# Substitutions in a nanobody designed against a YafQ family toxin

The target was a type II toxin-antitoxin system YafQ family toxin from Prevotellaceae.

Target sequence: MELKVTTQFKKDLKRYKHHVNLMNSLEIVLCRLQEEGEVAPEYLPHPLRGDYKDCMECHVMDDFLLIWFDKSEPVIKLLRLGSHAELFGKGKKK

Starting nanobody, numbered sequentially along the chain: QVQLVESGGGLVQVGGSLRLSCVVSGSISRMDLMGWYRQAPGKRREMVADIVFDVAADYAGSVKGRFTISRDNAKKTSYLQMNNVKPEDTGVYYCRLQGDGSYWGQGTQVTVSS

Backbone model:
Amino acid sequence: MELKVTTQFKKDLKRYKHHVNLMNSLEIVLCRLQEEGEVAPEYLPHPLRGDYKDCMECHVMDDFLLIWFDKSEPVIKLLRLGSHAELFGKGKKK
Amino acid sequence: QVQLVESGGGLVQVGGSLRLSCVVSGSISRMDLMGWYRQAPGKRREMVADIVFDVAADYAGSVKGRFTISRDNAKKTSYLQMNNVKPEDTGVYYCRLQGDGSYWGQGTQVTVSS
């Protein structure tokens, strides 16, 4: 698989680049996603609905989520990285 | 202080190959975005490719399938492998590091001749 970084994902990375544990876990997740097209079950991957139709999410660690679009094989688009509150906010639905 | 030095530019025949290198002086992280941009005469500077974590890359549509970006964190170096080059690939190629700040090299000329 080919991982494509998006403009928003680059901004999300910059926000969290000093969170060493998150970045280490994210690297593990991204390597497997590139090699296998999926993440390990312990990261609880699942599809999203609504505004994120055709996107997947997983829990990289704690309350931090990775969102990607996987309907453009062999390309996976990395869309978002952040806490649940940051990505969905108060009053927002999944 | 962070400085970037490009090398590997020069004259290359249409259909040929060339490898550009960018060496970073100072500290880098796998989480920093390393990239290559280019500027042809009379054109705006455009992104060619960038990469994070050695695995997650982005390419301009005009170079996808012909160019490959890679990085070697031990050598603090990014590479742009240019294959099957075309006249429109002619320009000055700049390497970029996006970490705590944004840093640019001074550029290396690539000229594609028939």

All structures and outcomes described here were computed rather than measured by experiment.

## Trial 1: Asp58Ser

Relative to the starting design, Asp58Ser in CDR2 made the predicted interaction neither appreciably stronger nor weaker. The starting nanobody could not be placed reliably on the target, so there were no old contacts to compare. The serine only grazed target Val5 and Lys10, and the starting design remained the running best.

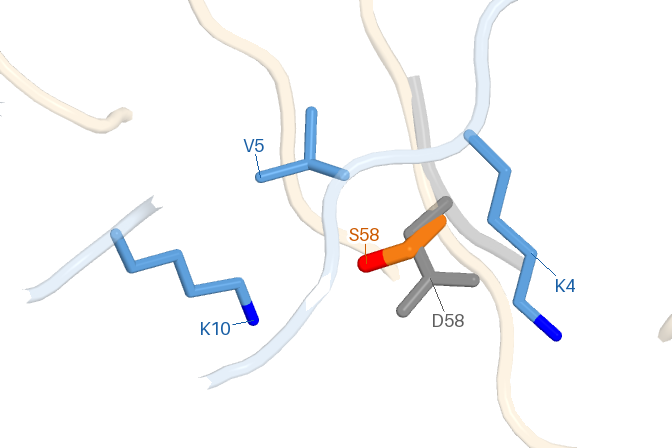
Asp58Ser beside target Lys4, Val5 and Lys10, with the old side chain in gray, the new one in orange and target residues in blue. Dashes in these pictures mark polar contacts in a single prediction; the discussion ignores those that don't recur across predictions.

## Trial 2: Asp54Ala

The predicted affinity improved with Asp54Ala in CDR2, and this variant became the running best. The nanobody now took up a defined position on the target, although Ala54 itself made no lasting contact. Direct contacts therefore did not explain the gain. Removing a charge may have helped the loop settle against the target.

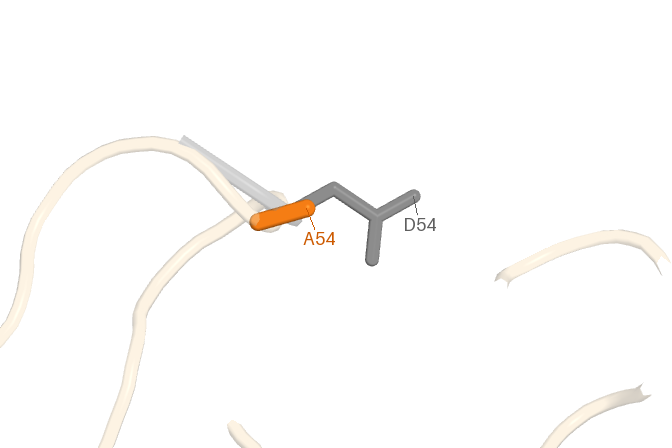
Asp54Ala, with no target residue close enough to be drawn.

## Trial 3: Phe53Ile

Phe53Ile in CDR2 was a probable impairment to modelled binding and was discarded. The phenylalanine ring had rested against Leu26, Glu27 and Leu30 on a target helix. With isoleucine, the nanobody's position became uncertain. Isoleucine is also hydrophobic, but its smaller, branched side chain probably could not cover the same surface.

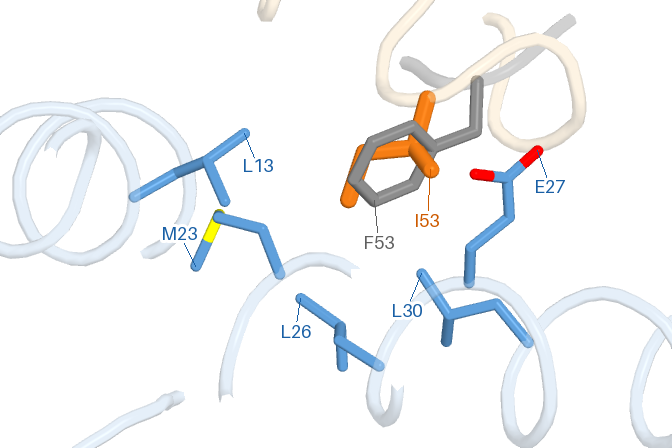
Phe53Ile among target Leu13, Met23, Leu26, Glu27 and Leu30.

## Trial 4: Asp58Lys

The Asp58Lys variant lost predicted affinity and was set aside. In the running best, Asp58 lay against target Val5 and formed a salt bridge with target Lys10. The variant had no dependable binding geometry, plausibly because the charge reversal replaced attraction to Lys10 with repulsion.

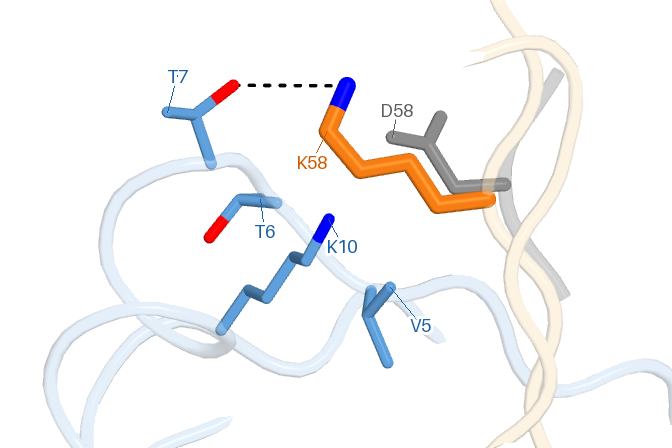
Asp58Lys near target Val5, Thr6, Thr7 and Lys10.

## Trial 5: Arg30Val

Relative to the running best, Arg30Val in CDR1 made the predicted interaction far weaker, so arginine stayed. It had donated a hydrogen bond to the backbone of target Lys17 while lying against target Met23. The valine variant could not be positioned with any certainty. A short side chain without a hydrogen-bond donor presumably could not replace the reach and polar tip of arginine.

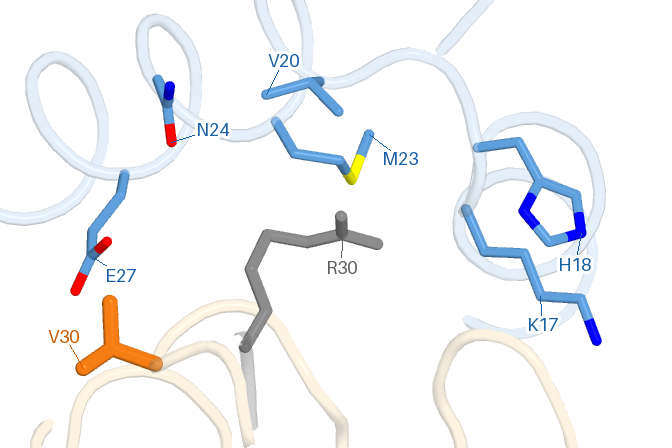
Arg30Val, laid onto the earlier design's pose, near target Lys17, His18, Val20, Met23, Asn24 and Glu27.

## Trial 6: Ala57Thr

Predicted affinity was greatly improved by Ala57Thr in CDR2, which joined Asp54Ala in the running best. Both the old and new residues made backbone-to-backbone hydrogen bonds with Leu3 and Val5 on a target strand, so no new contact accounted for the gain. Threonine favors an extended backbone more than alanine does, and it may have steadied this strand pairing.

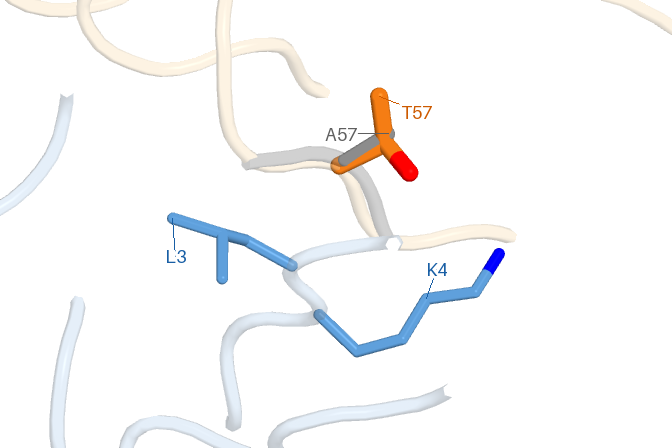
Ala57Thr alongside target Leu3 and Lys4.

## Trial 7: Phe53Ile

Tried with Thr57 in place, Phe53Ile was a probable severe impairment to modelled binding and was not kept. Phe53 had again been in contact with target Leu26, Glu27 and Leu30, and again the isoleucine variant found no reliable position. The gain at position 57 apparently could not compensate for losing the ring.

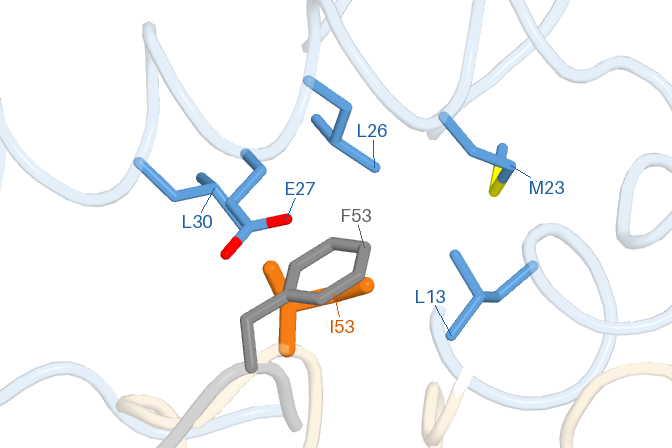
Phe53Ile in the Thr57 background, with target Leu13, Met23, Leu26, Glu27 and Leu30.

## Trial 8: Asp50Tyr

The Asp50Tyr variant, altered in CDR2, lost much predicted affinity and was rejected. Tyrosine still touched target Lys10 but could not form the aspartate's salt bridge. Binder Leu33 also lost Lys10, while binder Arg30 exchanged its hydrogen bond to target Lys17 for one to Asn24 and a salt bridge with Glu27. Binder Arg96 moved away from the like charge of target Lys14. These compensations apparently did not make up for the lost pairing with Lys10.

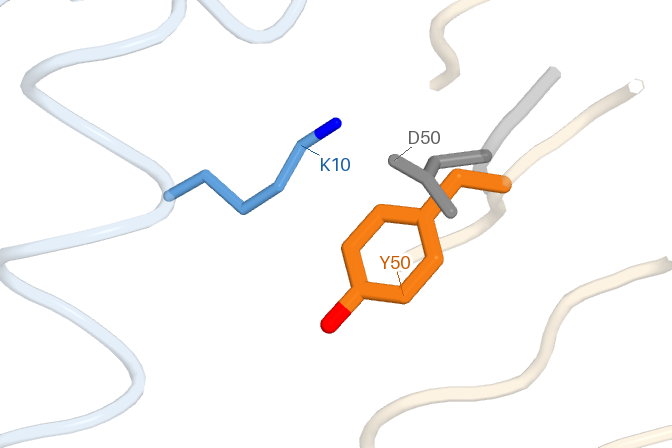
Asp50Tyr beside target Lys10.

## Trial 9: Asp58Trp

Asp58Trp made the predicted interaction far weaker than that of the running best, which was retained. Tryptophan kept the contact with target Val5 but lost both the packing and the salt bridge with target Lys10. Binder Phe53 gained target Met23, but binder Leu33 lost Lys10 and binder Val52 lost Val5. The bulky ring probably disturbed its neighbors as well as removing a useful charge. Serine had been tolerated here, but only in a design without a defined position.

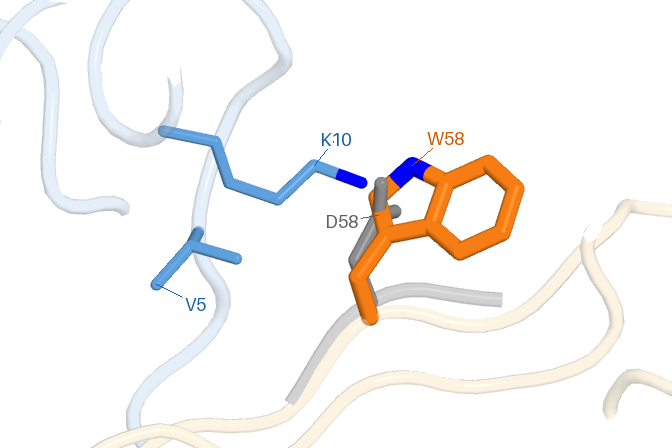
Asp58Trp next to target Val5 and Lys10.

## Trial 10: Val55His

Predicted affinity was badly compromised by Val55His in CDR2, and valine stayed. It had nestled against target Leu3, Leu30, Cys31 and Gln34, whereas histidine reached only Gln34. Binder Val52 lost target Val5, and binder Arg30 left target Lys17 and Met23 for a salt bridge with Glu27, while binder Met31 picked up Met23. The larger, more polar ring seemed a poor fit for this mostly nonpolar patch.

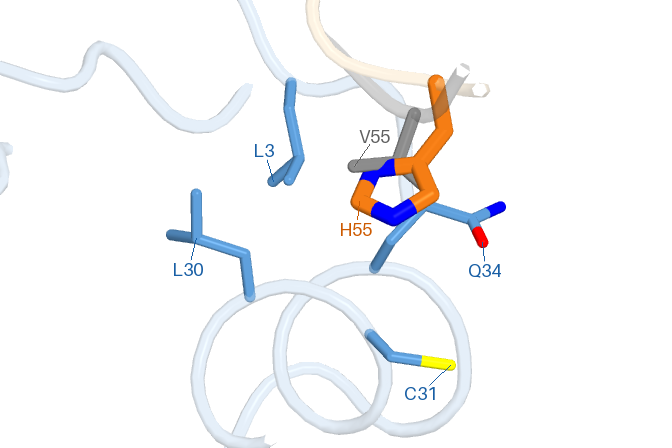
Val55His among target Leu3, Leu30, Cys31 and Gln34.

## Trial 11: Phe53Leu

Phe53Leu was a probable major impairment to modelled binding and was dropped. Leucine preserved contact with target Leu26 and Glu27 but not Leu30. Binder Arg30 also lost its hydrogen bond to target Lys17, and binder Leu33 and Asp58 no longer rested against target Lys10. As with isoleucine, hydrophobicity alone seemed insufficient without the breadth of the ring.

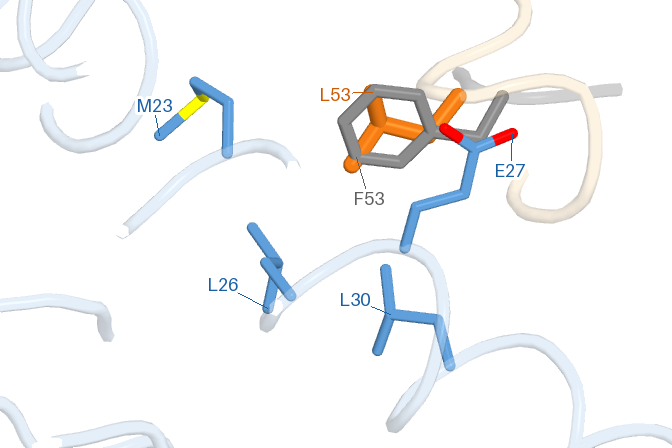
Phe53Leu facing target Met23, Leu26, Glu27 and Leu30.

## Trial 12: Asp50Ile

The Asp50Ile variant lost predicted affinity, leaving the running best unchanged. Like tyrosine, isoleucine touched target Lys10 without forming a salt bridge, and binder Asp58 also lost its packing against that lysine. Nonpolar contact appeared to be a poor replacement for an opposite charge.

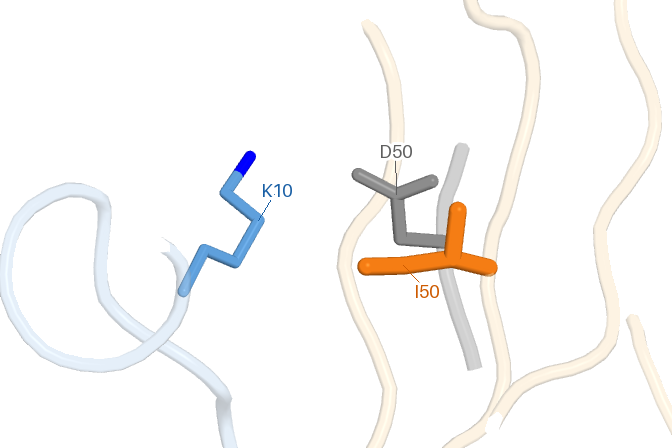
Asp50Ile beside target Lys10.

## Trial 13: Gln98Asp

Relative to the running best, Gln98Asp in CDR3 made the predicted interaction stronger, and it was carried forward with Asp54Ala and Ala57Thr. Glutamine had simply lain against target Lys14, whereas aspartate formed a salt bridge with it. Binder Leu33 also gained contact with target Leu13. The negative charge may have been especially useful because the positive Arg96 of the binder also sat near Lys14.

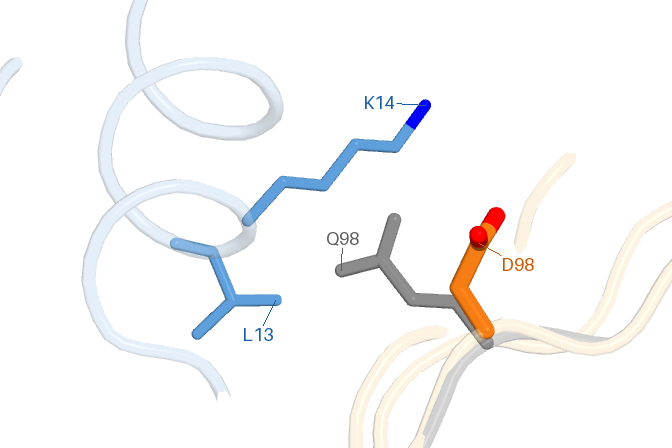
Gln98Asp near target Leu13 and Lys14.

## Trial 14: Asp50Gly

Predicted affinity was compromised by Asp50Gly, which was not adopted. Without a side chain, position 50 lost its salt bridge and packing with target Lys10 and made no persistent contact. Binder Leu33 also parted from target Leu13. Since glycine adds no bulk, crowding alone was unlikely to explain this position's sensitivity.

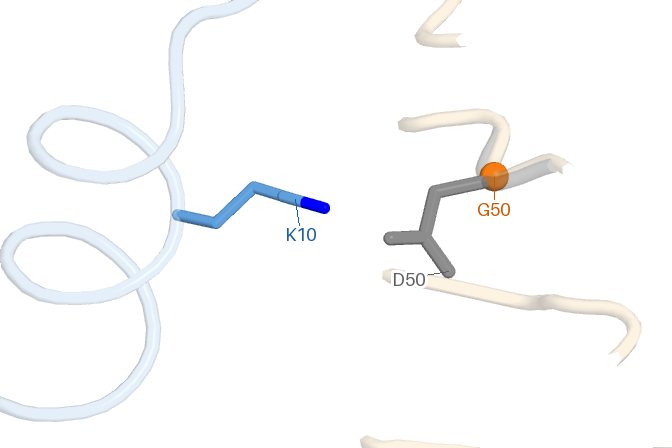
Asp50Gly near target Lys10.

## Trial 15: Asp50Gln

Asp50Gln was a probable large impairment to modelled binding, so aspartate remained. Glutamine formed a hydrogen bond to target Lys10 in place of the salt bridge. Elsewhere, binder Asp98 lost its salt bridge with target Lys14 and binder Leu33 lost target Leu13. Together with the tyrosine, isoleucine and glycine variants, this suggested that the position needed a negative charge, which a neutral hydrogen bond could not replace.

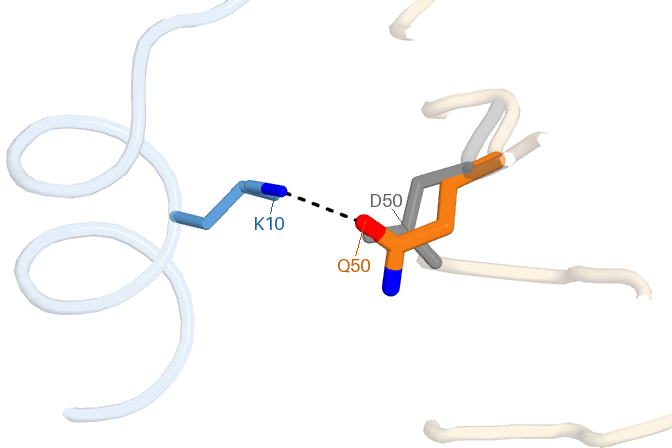
Asp50Gln beside target Lys10.

## Trial 16: Phe53Leu

Tried with Asp98 in place, the Phe53Leu variant lost much predicted affinity and was discarded. Leucine again kept target Leu26 and Glu27 but missed Leu30. Binder Val55 picked up Leu30, yet binder Arg30 lost target Met23, and binder Leu33 and Val52 both lost target Leu13. The phenylalanine ring probably helped to seat the surrounding residues too.

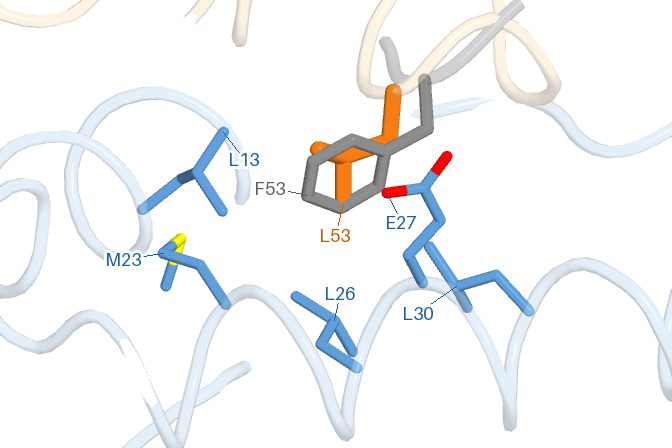
Phe53Leu in the Asp98 background, with target Leu13, Met23, Leu26, Glu27 and Leu30.

## Trial 17: Thr57Tyr

Thr57Tyr left the predicted interaction about as strong as that of the running best, and threonine was retained. The backbone hydrogen bonds with target Leu3 and Val5 persisted, and binder Val55 gained contact with target Leu30. Tyrosine, like threonine, is well suited to strands, which fitted the idea that backbone preference mattered more here than side-chain size.

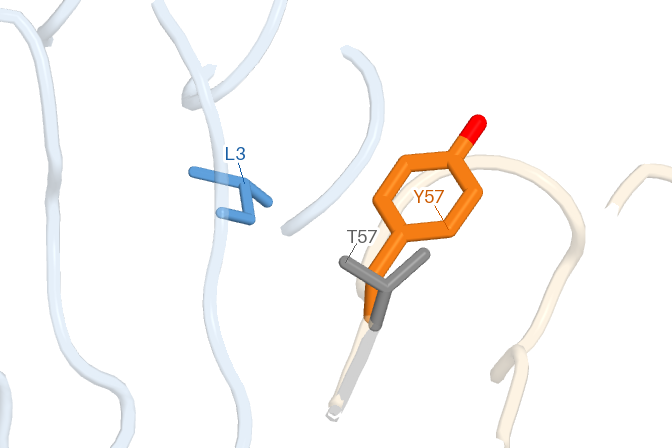
Thr57Tyr alongside target Leu3.

## The final design

The best design overall was Asp54Ala/Ala57Thr/Gln98Asp, which was predicted to bind far better than the starting nanobody and had a confidently modelled interface.

Final sequence: QVQLVESGGGLVQVGGSLRLSCVVSGSISRMDLMGWYRQAPGKRREMVADIVFAVATDYAGSVKGRFTISRDNAKKTSYLQMNNVKPEDTGVYYCRLDGDGSYWGQGTQVTVSS

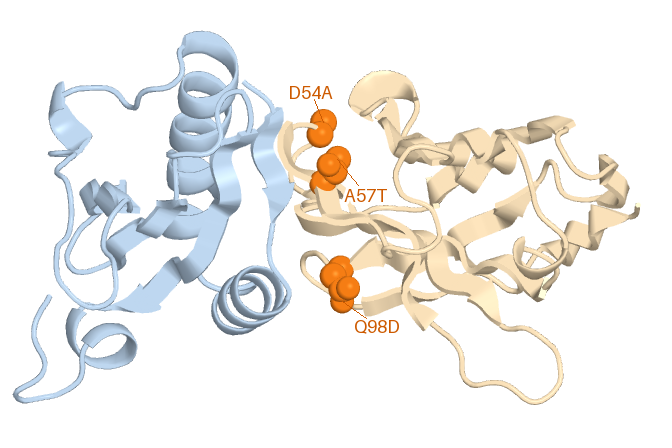
The final complex, with the target in pale blue, the binder in pale orange and the side chains that differ from the start as orange spheres.

## What the target wants from a binder

The predictions favored negative charges facing the target's lysines: Asp50 and Asp58 paired with target Lys10, and Asp98 with target Lys14. They also favored a broad aromatic ring at binder position 53, against target Leu26, Glu27 and Leu30, and a strand-compatible residue such as threonine or tyrosine at 57, whose backbone paired with target Leu3 and Val5.

Around these, the models preferred compact, nonpolar Val55, which finally rested against target Gln34, and long, polar Arg30, which finally lay against target Met23 and hydrogen-bonded to Asn24. Binder Leu33, Val52 and Ala56 added packing around target Leu3, Val5, Lys10 and Leu13, although they were never varied.

The predictions argued against neutral residues at binder position 50, a positive or bulky residue at 58, leucine or isoleucine at 53, histidine at 55 and valine at 30. At position 54 they favored alanine over aspartate, even though the alanine made no steady contact with the target.